The target is an HPr-related phosphotransferase system protein from Eubacteriales, possibly a single domain of it.

Target sequence: MKTLTARIKVPEGLHVKPASKIFMEARKYGCRITAFGSERQADCKNIMELLSLEAAFGEELRFEFDGAGEEKAREAFKLLLRET

Starting nanobody, numbered sequentially along the chain: QVQLVESGGGLVQAGDSLRLSCAASGRTFSDYGYGWFRQALGKEREFVAVIFRRRGTIYYTDSVKGRFTISRDNAKNTVYLQMNSLKPEDTAVYYCARGGYVPVPGTRYRKPKLYWGQGTQVTVSS

Co-folded model of the target and the binder:
């Protein structure tokens, strides 16, 4: 299992556009990818769950990558989340 | 025991409007929102729209933005999708989804659980 922590840099928060980018990237890997907010978790392969985090600008999310391709998935998210 | 019943689908012509309804039944105290998804023949189920309970936040997929409107009537426990300016590309089975939360044992986290309706067919002819 690999982990990554990132802050939401989009002023509008984790809305459809950044959530869709996470969703599309997550689908490339076989591992389970879970995002954790303060009280909620979401499957990154499900856009409605990601949006349900209602993560605001500046909020820190923790990602867990567990399974096949977890290292490559974490590295891809590291690059993706620098832009978001 | 949560059930979702979609209605309002049918056969229409391009440019027409349709209103889909999703009636939620059964007890629920932990809903976070409702959404509409669609699945065209031979394709994956795709996100269309979502409305969240806490802040009333609404999102749409780009291809329906400006044409479709999601709304909620809390008194009727019903969610709607108003579909205007329909195109043949909108042809699909439309599914209502309800998002609830369940506790994750041994943690302070809750995880989402999706409940699906059986779908209603929308066919748009040119």
């Amino acid at each position: 299992m690999k982990t990554l922590t990132a802050r939401i840099k989009v002023p509008e928060g984790l809305h459809v556009k950044p959530a869709s980018k996470i969703f599309m990237e997550a689908r490339k890997y076989g591992c389970r990818i879970t995002a954790f907010g303060s009280e909620r978790q979401a499957d990154c392969k499900n856009i409605m769950e990601l949006l349900s985090l209602e993560a605001a600008f500046g909020e820190e999310l923790r990602f867990e990558f567990d399974g096949a391709g977890e290292e490559k998935a974490r590295e891809a998210f590291k690059l993706l989340l620098r832009e978001t | 025991q949560v059930q979702l019943v979609e209605s309002g689908g049918g056969l229409v012509q391009a440019g027409d409007s349709l209103r889909l309804s999703c009636a939620a039944s059964g007890r629920t105290f932990s809903d976070y929102g409702y959404g509409w998804f669609r699945q065209a023949l031979g394709k994956e189920r795709e996100f269309v729209a979502v409305i969240f309970r806490r802040r009333g936040t609404i999102y749409y997929t780009d291809s329906v933005k400006g044409r479709f409107t999601i709304s909620r009537d809390n008194a009727k426990n019903t969610v709607y999708l108003q579909m205007n300016s329909l195109k043949p590309e909108d042809t699909a089975v439309y599914y209502c989804a309800r998002g609830g939360y369940v506790p994750v044992p041994g943690t302070r986290y809750r995880k989402p659980k999706l409940y699906w309706g059986q779908g209603t067919q929308v066919t748009v002819s040119s």

All structures and outcomes here come from computed predictions of the interface, not from measurements of binding.

What does K113→E do in the nanobody's CDR3? Predicted binding is essentially unchanged, and the starting design remains the reference. K113 has no consistent contact with the target, which may explain why reversing its charge matters little, although the variant's placement is uncertain.

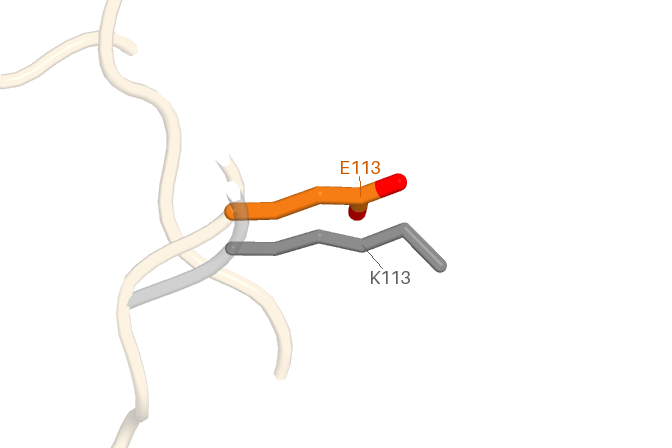
K113→E has no target residue near enough to draw; in the close-ups, old side chains are gray, new ones orange and target residues blue. The close-ups each come from a single predicted structure, whose polar contacts are dashed; the text counts only contacts that most of the models share.

How does F52→V fare in CDR2? Predicted affinity falls. In the reference, the ring rests against the target's helical residues L51 and S52. The variant cannot be placed reliably, but valine is probably too short to cover that surface.

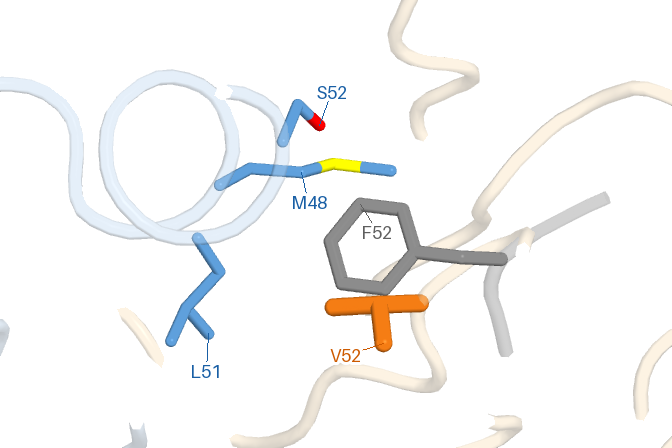
F52→V is shown with target M48, L51 and S52.

What follows from Y59→K, also in CDR2? This design is less likely to bind, by the model. Tyrosine lies against target H15, V16 and L51, a largely nonpolar patch. Lysine's position is unresolved, but a flexible, charged chain would seem a poor substitute for a broad ring there.

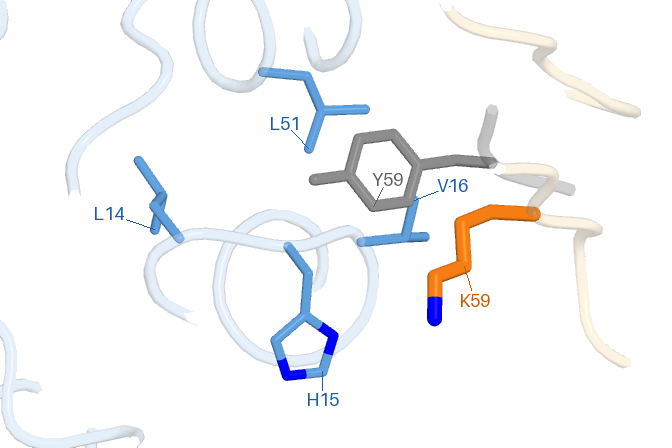
Y59→K is shown with target L14, H15, V16 and L51.

What is the effect of Y32→P in CDR1? Predicted affinity stays about level, and the reference stands. Proline gives up tyrosine's contacts with target M48 and S52. Meanwhile, binder F47 gains contact with target V16 and L51, and binder T57 hydrogen-bonds to target E54, perhaps offsetting the loss.

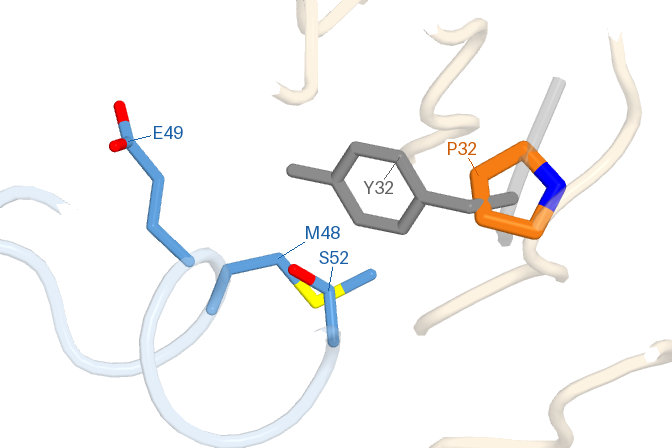
Y32→P is shown with target M48, E49 and S52.

What about P112→N in CDR3? Predicted affinity rises sharply, and this design becomes the reference. Proline touches target E49, while asparagine reaches both E49 and S52, polar neighbors that plausibly suit a small amide. Binder F47, F52 and Y101 also gain contact with target L51, M48 and S52 respectively, though binder Y32 leaves M48. The whole nanobody may be settling better against the helix.

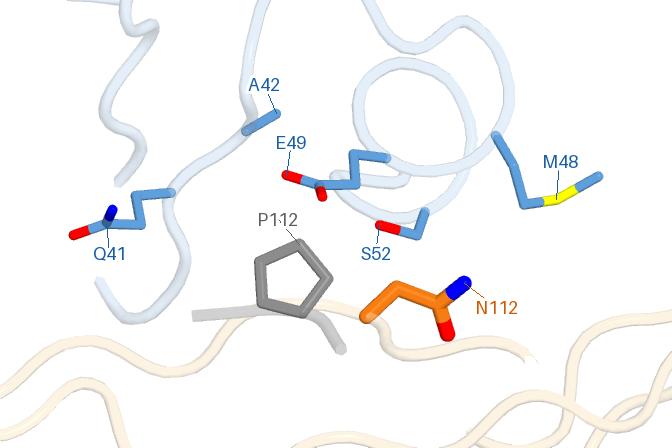
P112→N is shown with target Q41, A42, M48, E49 and S52.

How does N112→Q compare? Predicted affinity is far lower, so asparagine stays. Glutamine carries the same amide on a chain one carbon longer, and the model finds no dependable arrangement for it. The site beside target E49 and S52 seems to select for length as well as polarity.

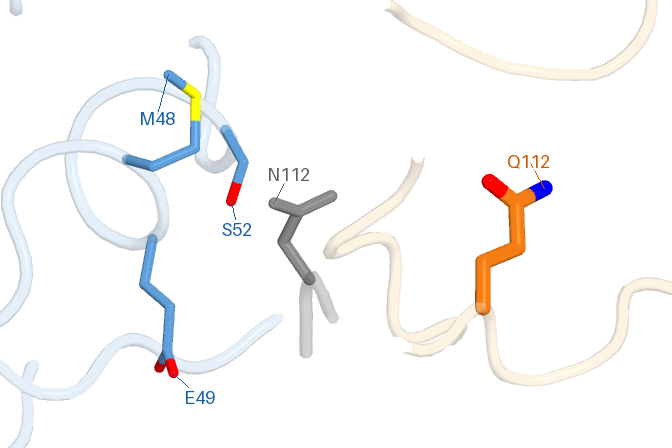
N112→Q, overlaid on the earlier design's pose, is shown with target M48, E49 and S52.

What happens when F52→N, R55→H and Y109→N come together? Predicted binding is greatly reduced. In the reference, binder F52 covers target M48, L51, S52 and E54, and binder R55 hydrogen-bonds to the E54 backbone. Binder Y109, in CDR3, lies across target F36, E39, R40 and Q41. Losing two rings and a long hydrogen-bond donor could all matter, but the placement is uncertain and their shares cannot be separated.

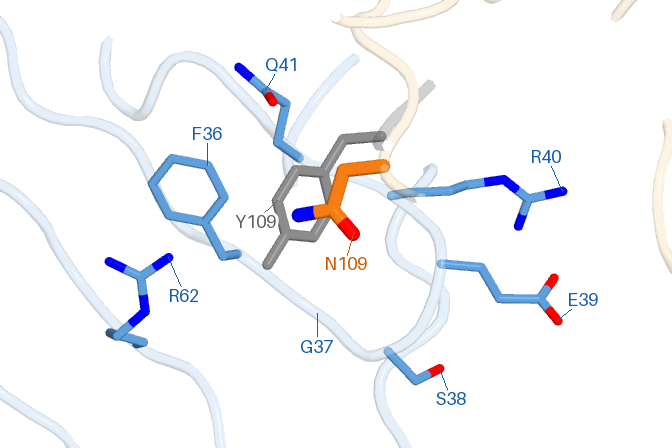
Y109→N is shown with target F36, G37, S38, E39, R40, Q41 and R62.

Where do R55→K, T57→Y and K111→N lead? The design is much less likely to bind, by the model, and its geometry is unsettled. Binder R55 and T57 both hydrogen-bond to target E54 in the reference, whereas binder K111 only grazes target Q41 and E49. Lysine keeps arginine's charge without its forked tip, and tyrosine is much bulkier than threonine, so disturbance around E54 is one possible cause.

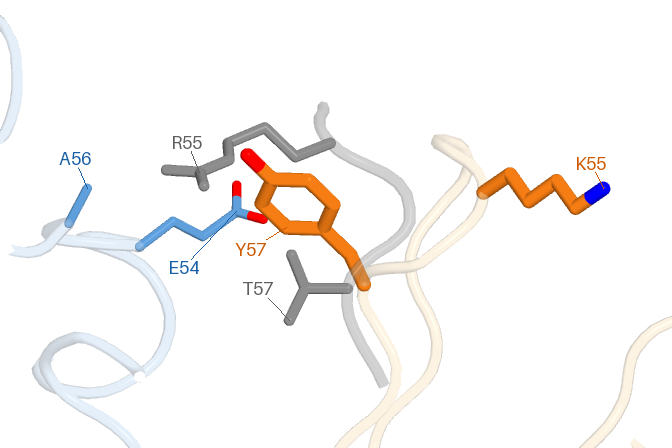
R55→K and T57→Y, overlaid on the earlier design's pose, are shown with target E54 and A56.

What does F52→Y do on its own? It is inferior by the score. The added hydroxyl hydrogen-bonds to the backbone of target M48, but the ring's close contact with that residue goes, as does binder F47's contact with target L51. A new hydrogen bond apparently does not repay the lost nonpolar fit.

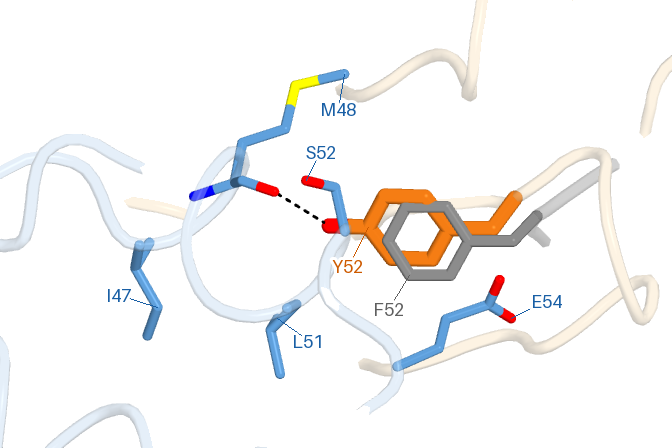
F52→Y is shown with target I47, M48, L51, S52 and E54.

How does the design respond to Y109→L? Predicted affinity drops steeply. Leucine is hydrophobic, but lacks the flat ring and hydroxyl that tyrosine presents to target F36 and the stretch from E39 to Q41. No trustworthy complex emerges, so a need for an aromatic shape remains an inference.

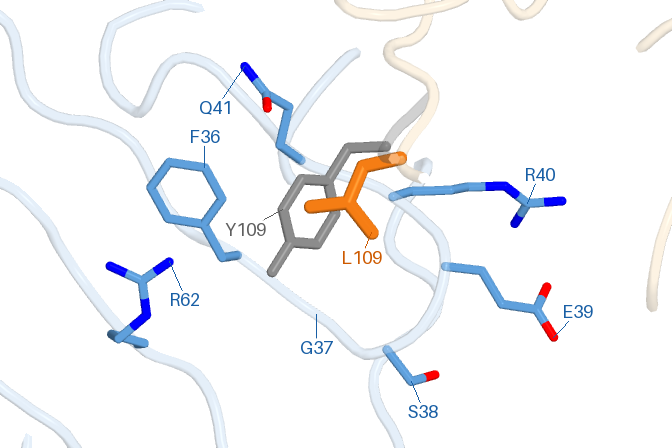
Y109→L is shown with target F36, G37, S38, E39, R40, Q41 and R62.

What comes of combining F52→Y, R110→F and L114→F? Predicted affinity is lower. Binder Y52 again hydrogen-bonds to the target's M48 backbone, and binder F114 touches M48 as leucine did. Binder F110 only brushes target E39 and Q41, losing the backbone-to-backbone hydrogen bonds that R110 makes. That loss may contribute, but F52→Y is already unfavorable alone, so the other replacements cannot be judged.

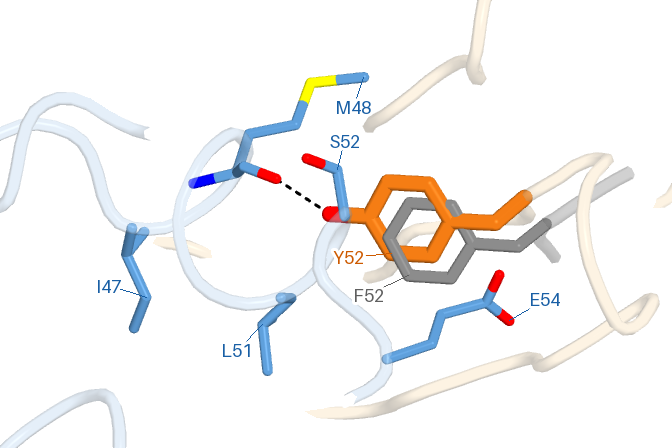
F52→Y is shown with target I47, M48, L51, S52 and E54.

How do R54→I, G56→I and R110→H fare? The design is far inferior by the score, with no clear placement. Isoleucine cannot keep the salt bridge from binder R54 to target E54, even though it removes a positive charge near target R40. Added bulk at binder position 56 might also crowd E54, and histidine might disturb the backbone pairing at position 110. None is isolated here.

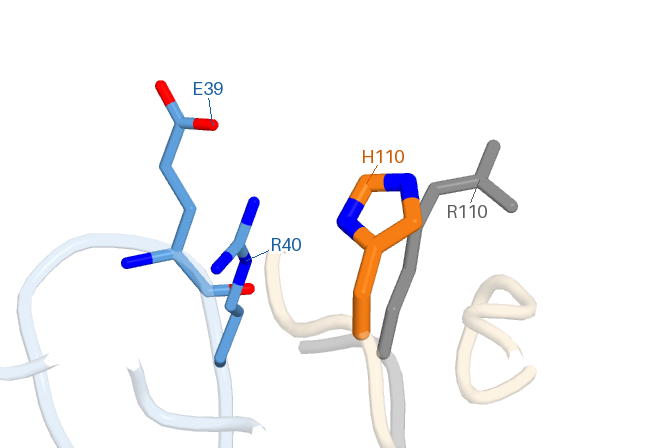
R110→H is shown with target E39 and R40.

What is the result of V50→T, Y109→R and L114→K? Predicted binding is strongly reduced. Binder V50 and L114 both touch target M48 in the reference, so these replacements put polarity and charge beside a nonpolar side chain. Arginine at 109 could also repel target R40. Either explanation is tentative, since the new contacts cannot be established.

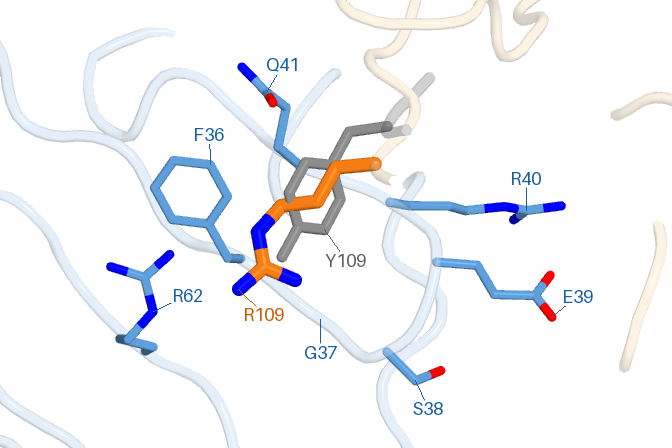
Y109→R is shown with target F36, G37, S38, E39, R40, Q41 and R62.

What happens with D31→N in CDR1 plus G99→A and Y101→F in CDR3? Predicted binding is improved, and all three enter the reference. Binder position 31 stays clear of the target, while A99 lightly touches target M48. Binder F101 still lies against target R40 and S52, without tyrosine's hydrogen bonds to them. Those bonds seem dispensable in this setting, though no single replacement can take the credit.

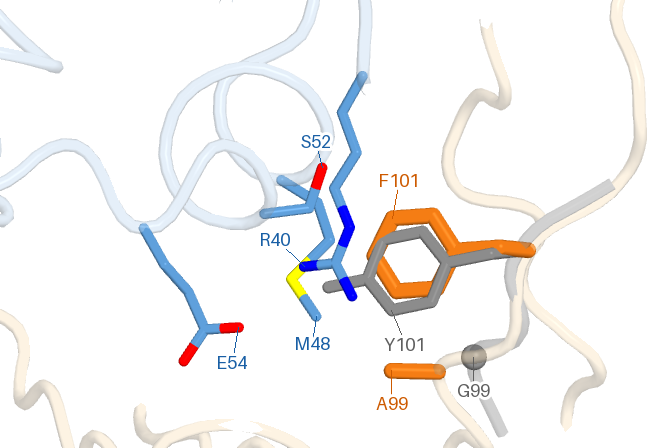
Y101→F and G99→A are shown with target R40, M48, S52 and E54.

And what of Y32→P, G100→D and R108→P together? Predicted affinity is higher, making this the new reference. Binder positions 32 and 100 have no lasting target contact before or after, and position 108 only skims the target's loop at E39. Elsewhere, binder F37, V50 and A97 gain contact with target I47, L51 and M48 respectively, while binder Y109 loses target E39 and Q41. The replacements may reshape or stiffen the binder's loops, but their own contacts do not explain the gain.

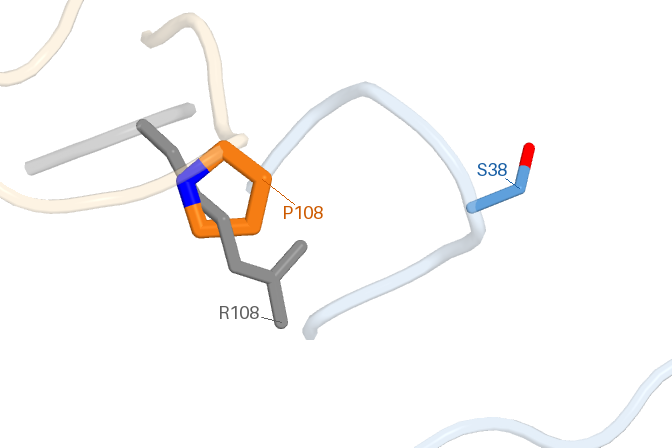
R108→P is shown with target S38.

What does G33→N do in CDR1? Predicted affinity falls a long way. Glycine sits just within reach of target M48, and asparagine makes only faint contact with M48 and S52. Despite gains elsewhere, binder V50, F52 and R54 lose close contact with target L51, M48 and R40 respectively. A side chain here may nudge CDR2 out of position.

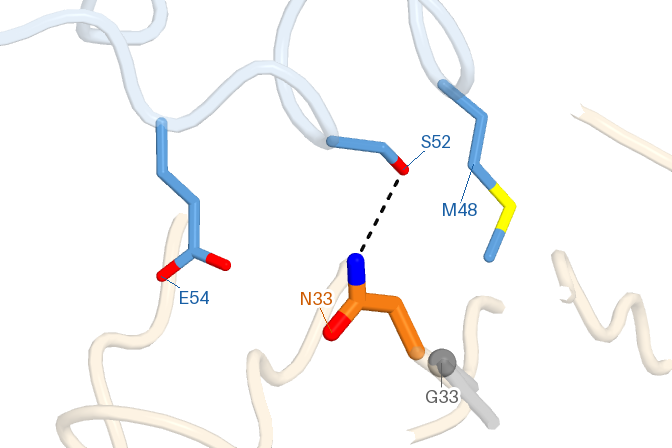
G33→N is shown with target M48, S52 and E54.

How do F52→H, R55→K and F101→Y compare with the reference? Predicted binding is much reduced, and the arrangement is in doubt. Histidine puts a smaller, polar ring where phenylalanine meets target M48 and L51. Lysine may not reproduce binder R55's hydrogen bonds to target E54 together with its salt bridge to target E59. Tyrosine at 101 is tolerated in earlier references, which points toward the CDR2 replacements without isolating either.

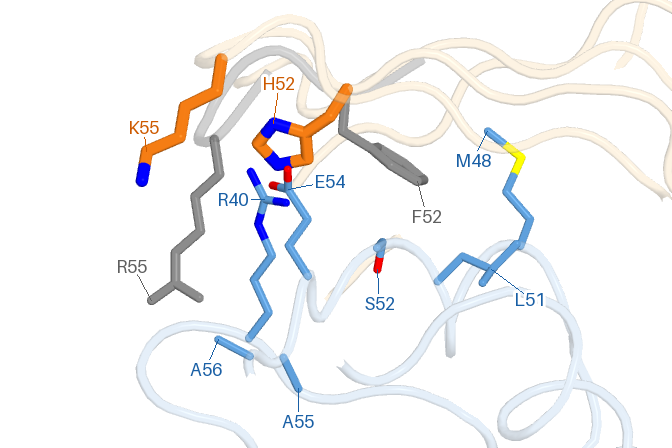
F52→H and R55→K, overlaid on the earlier design's pose, are shown with target R40, M48, L51, S52, E54, A55 and A56.

The best design overall carries D31→N, Y32→P, G99→A, G100→D, Y101→F, R108→P and P112→N. Its predicted affinity is far higher than the starting nanobody's, and its interface is modelled with confidence.

Final sequence: QVQLVESGGGLVQAGDSLRLSCAASGRTFSNPGYGWFRQALGKEREFVAVIFRRRGTIYYTDSVKGRFTISRDNAKNTVYLQMNSLKPEDTAVYYCARADFVPVPGTPYRKNKLYWGQGTQVTVSS

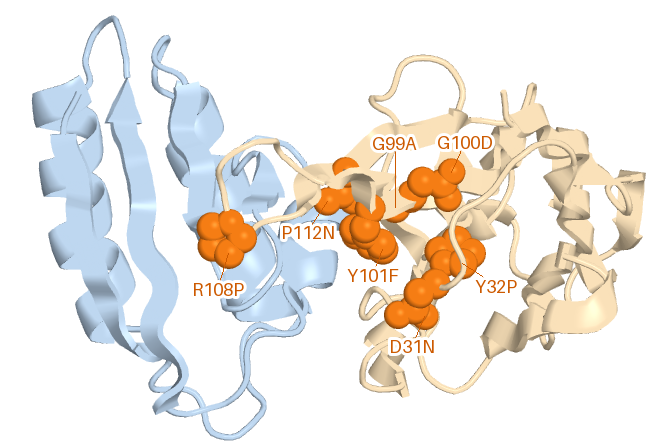
The final complex shows the target in pale blue and the binder in pale orange, with side chains that differ from the start as orange spheres.

The predictions favor nonpolar cover for the target's I47, M48 and L51, supplied by binder F37, F47, V50, F52 and A97. Phenylalanine outperforms both valine and tyrosine at 52. Rings are also favored at binder 59, against target H15, V16 and L51, and at 109, against target F36, while binder F101 covers target R40 and S52. The clearest single gain comes from a short amide at binder 112, which in the final design touches target E49 and hydrogen-bonds to S52.

Around this core, the favored design meets acidic residues with arginines: binder R54 pairs with target E39 and E54, and binder R55 with target E59 and the E54 backbone. It also keeps binder T57's hydrogen bond to E54, binder R110's backbone pairing with target E39 and Q41, and a salt bridge from binder E44 to target R27, though none of these is tested alone. The predictions argue against lengthening the amide at binder 112, replacing G33 with asparagine, or giving up the rings at 52, 59 and 109.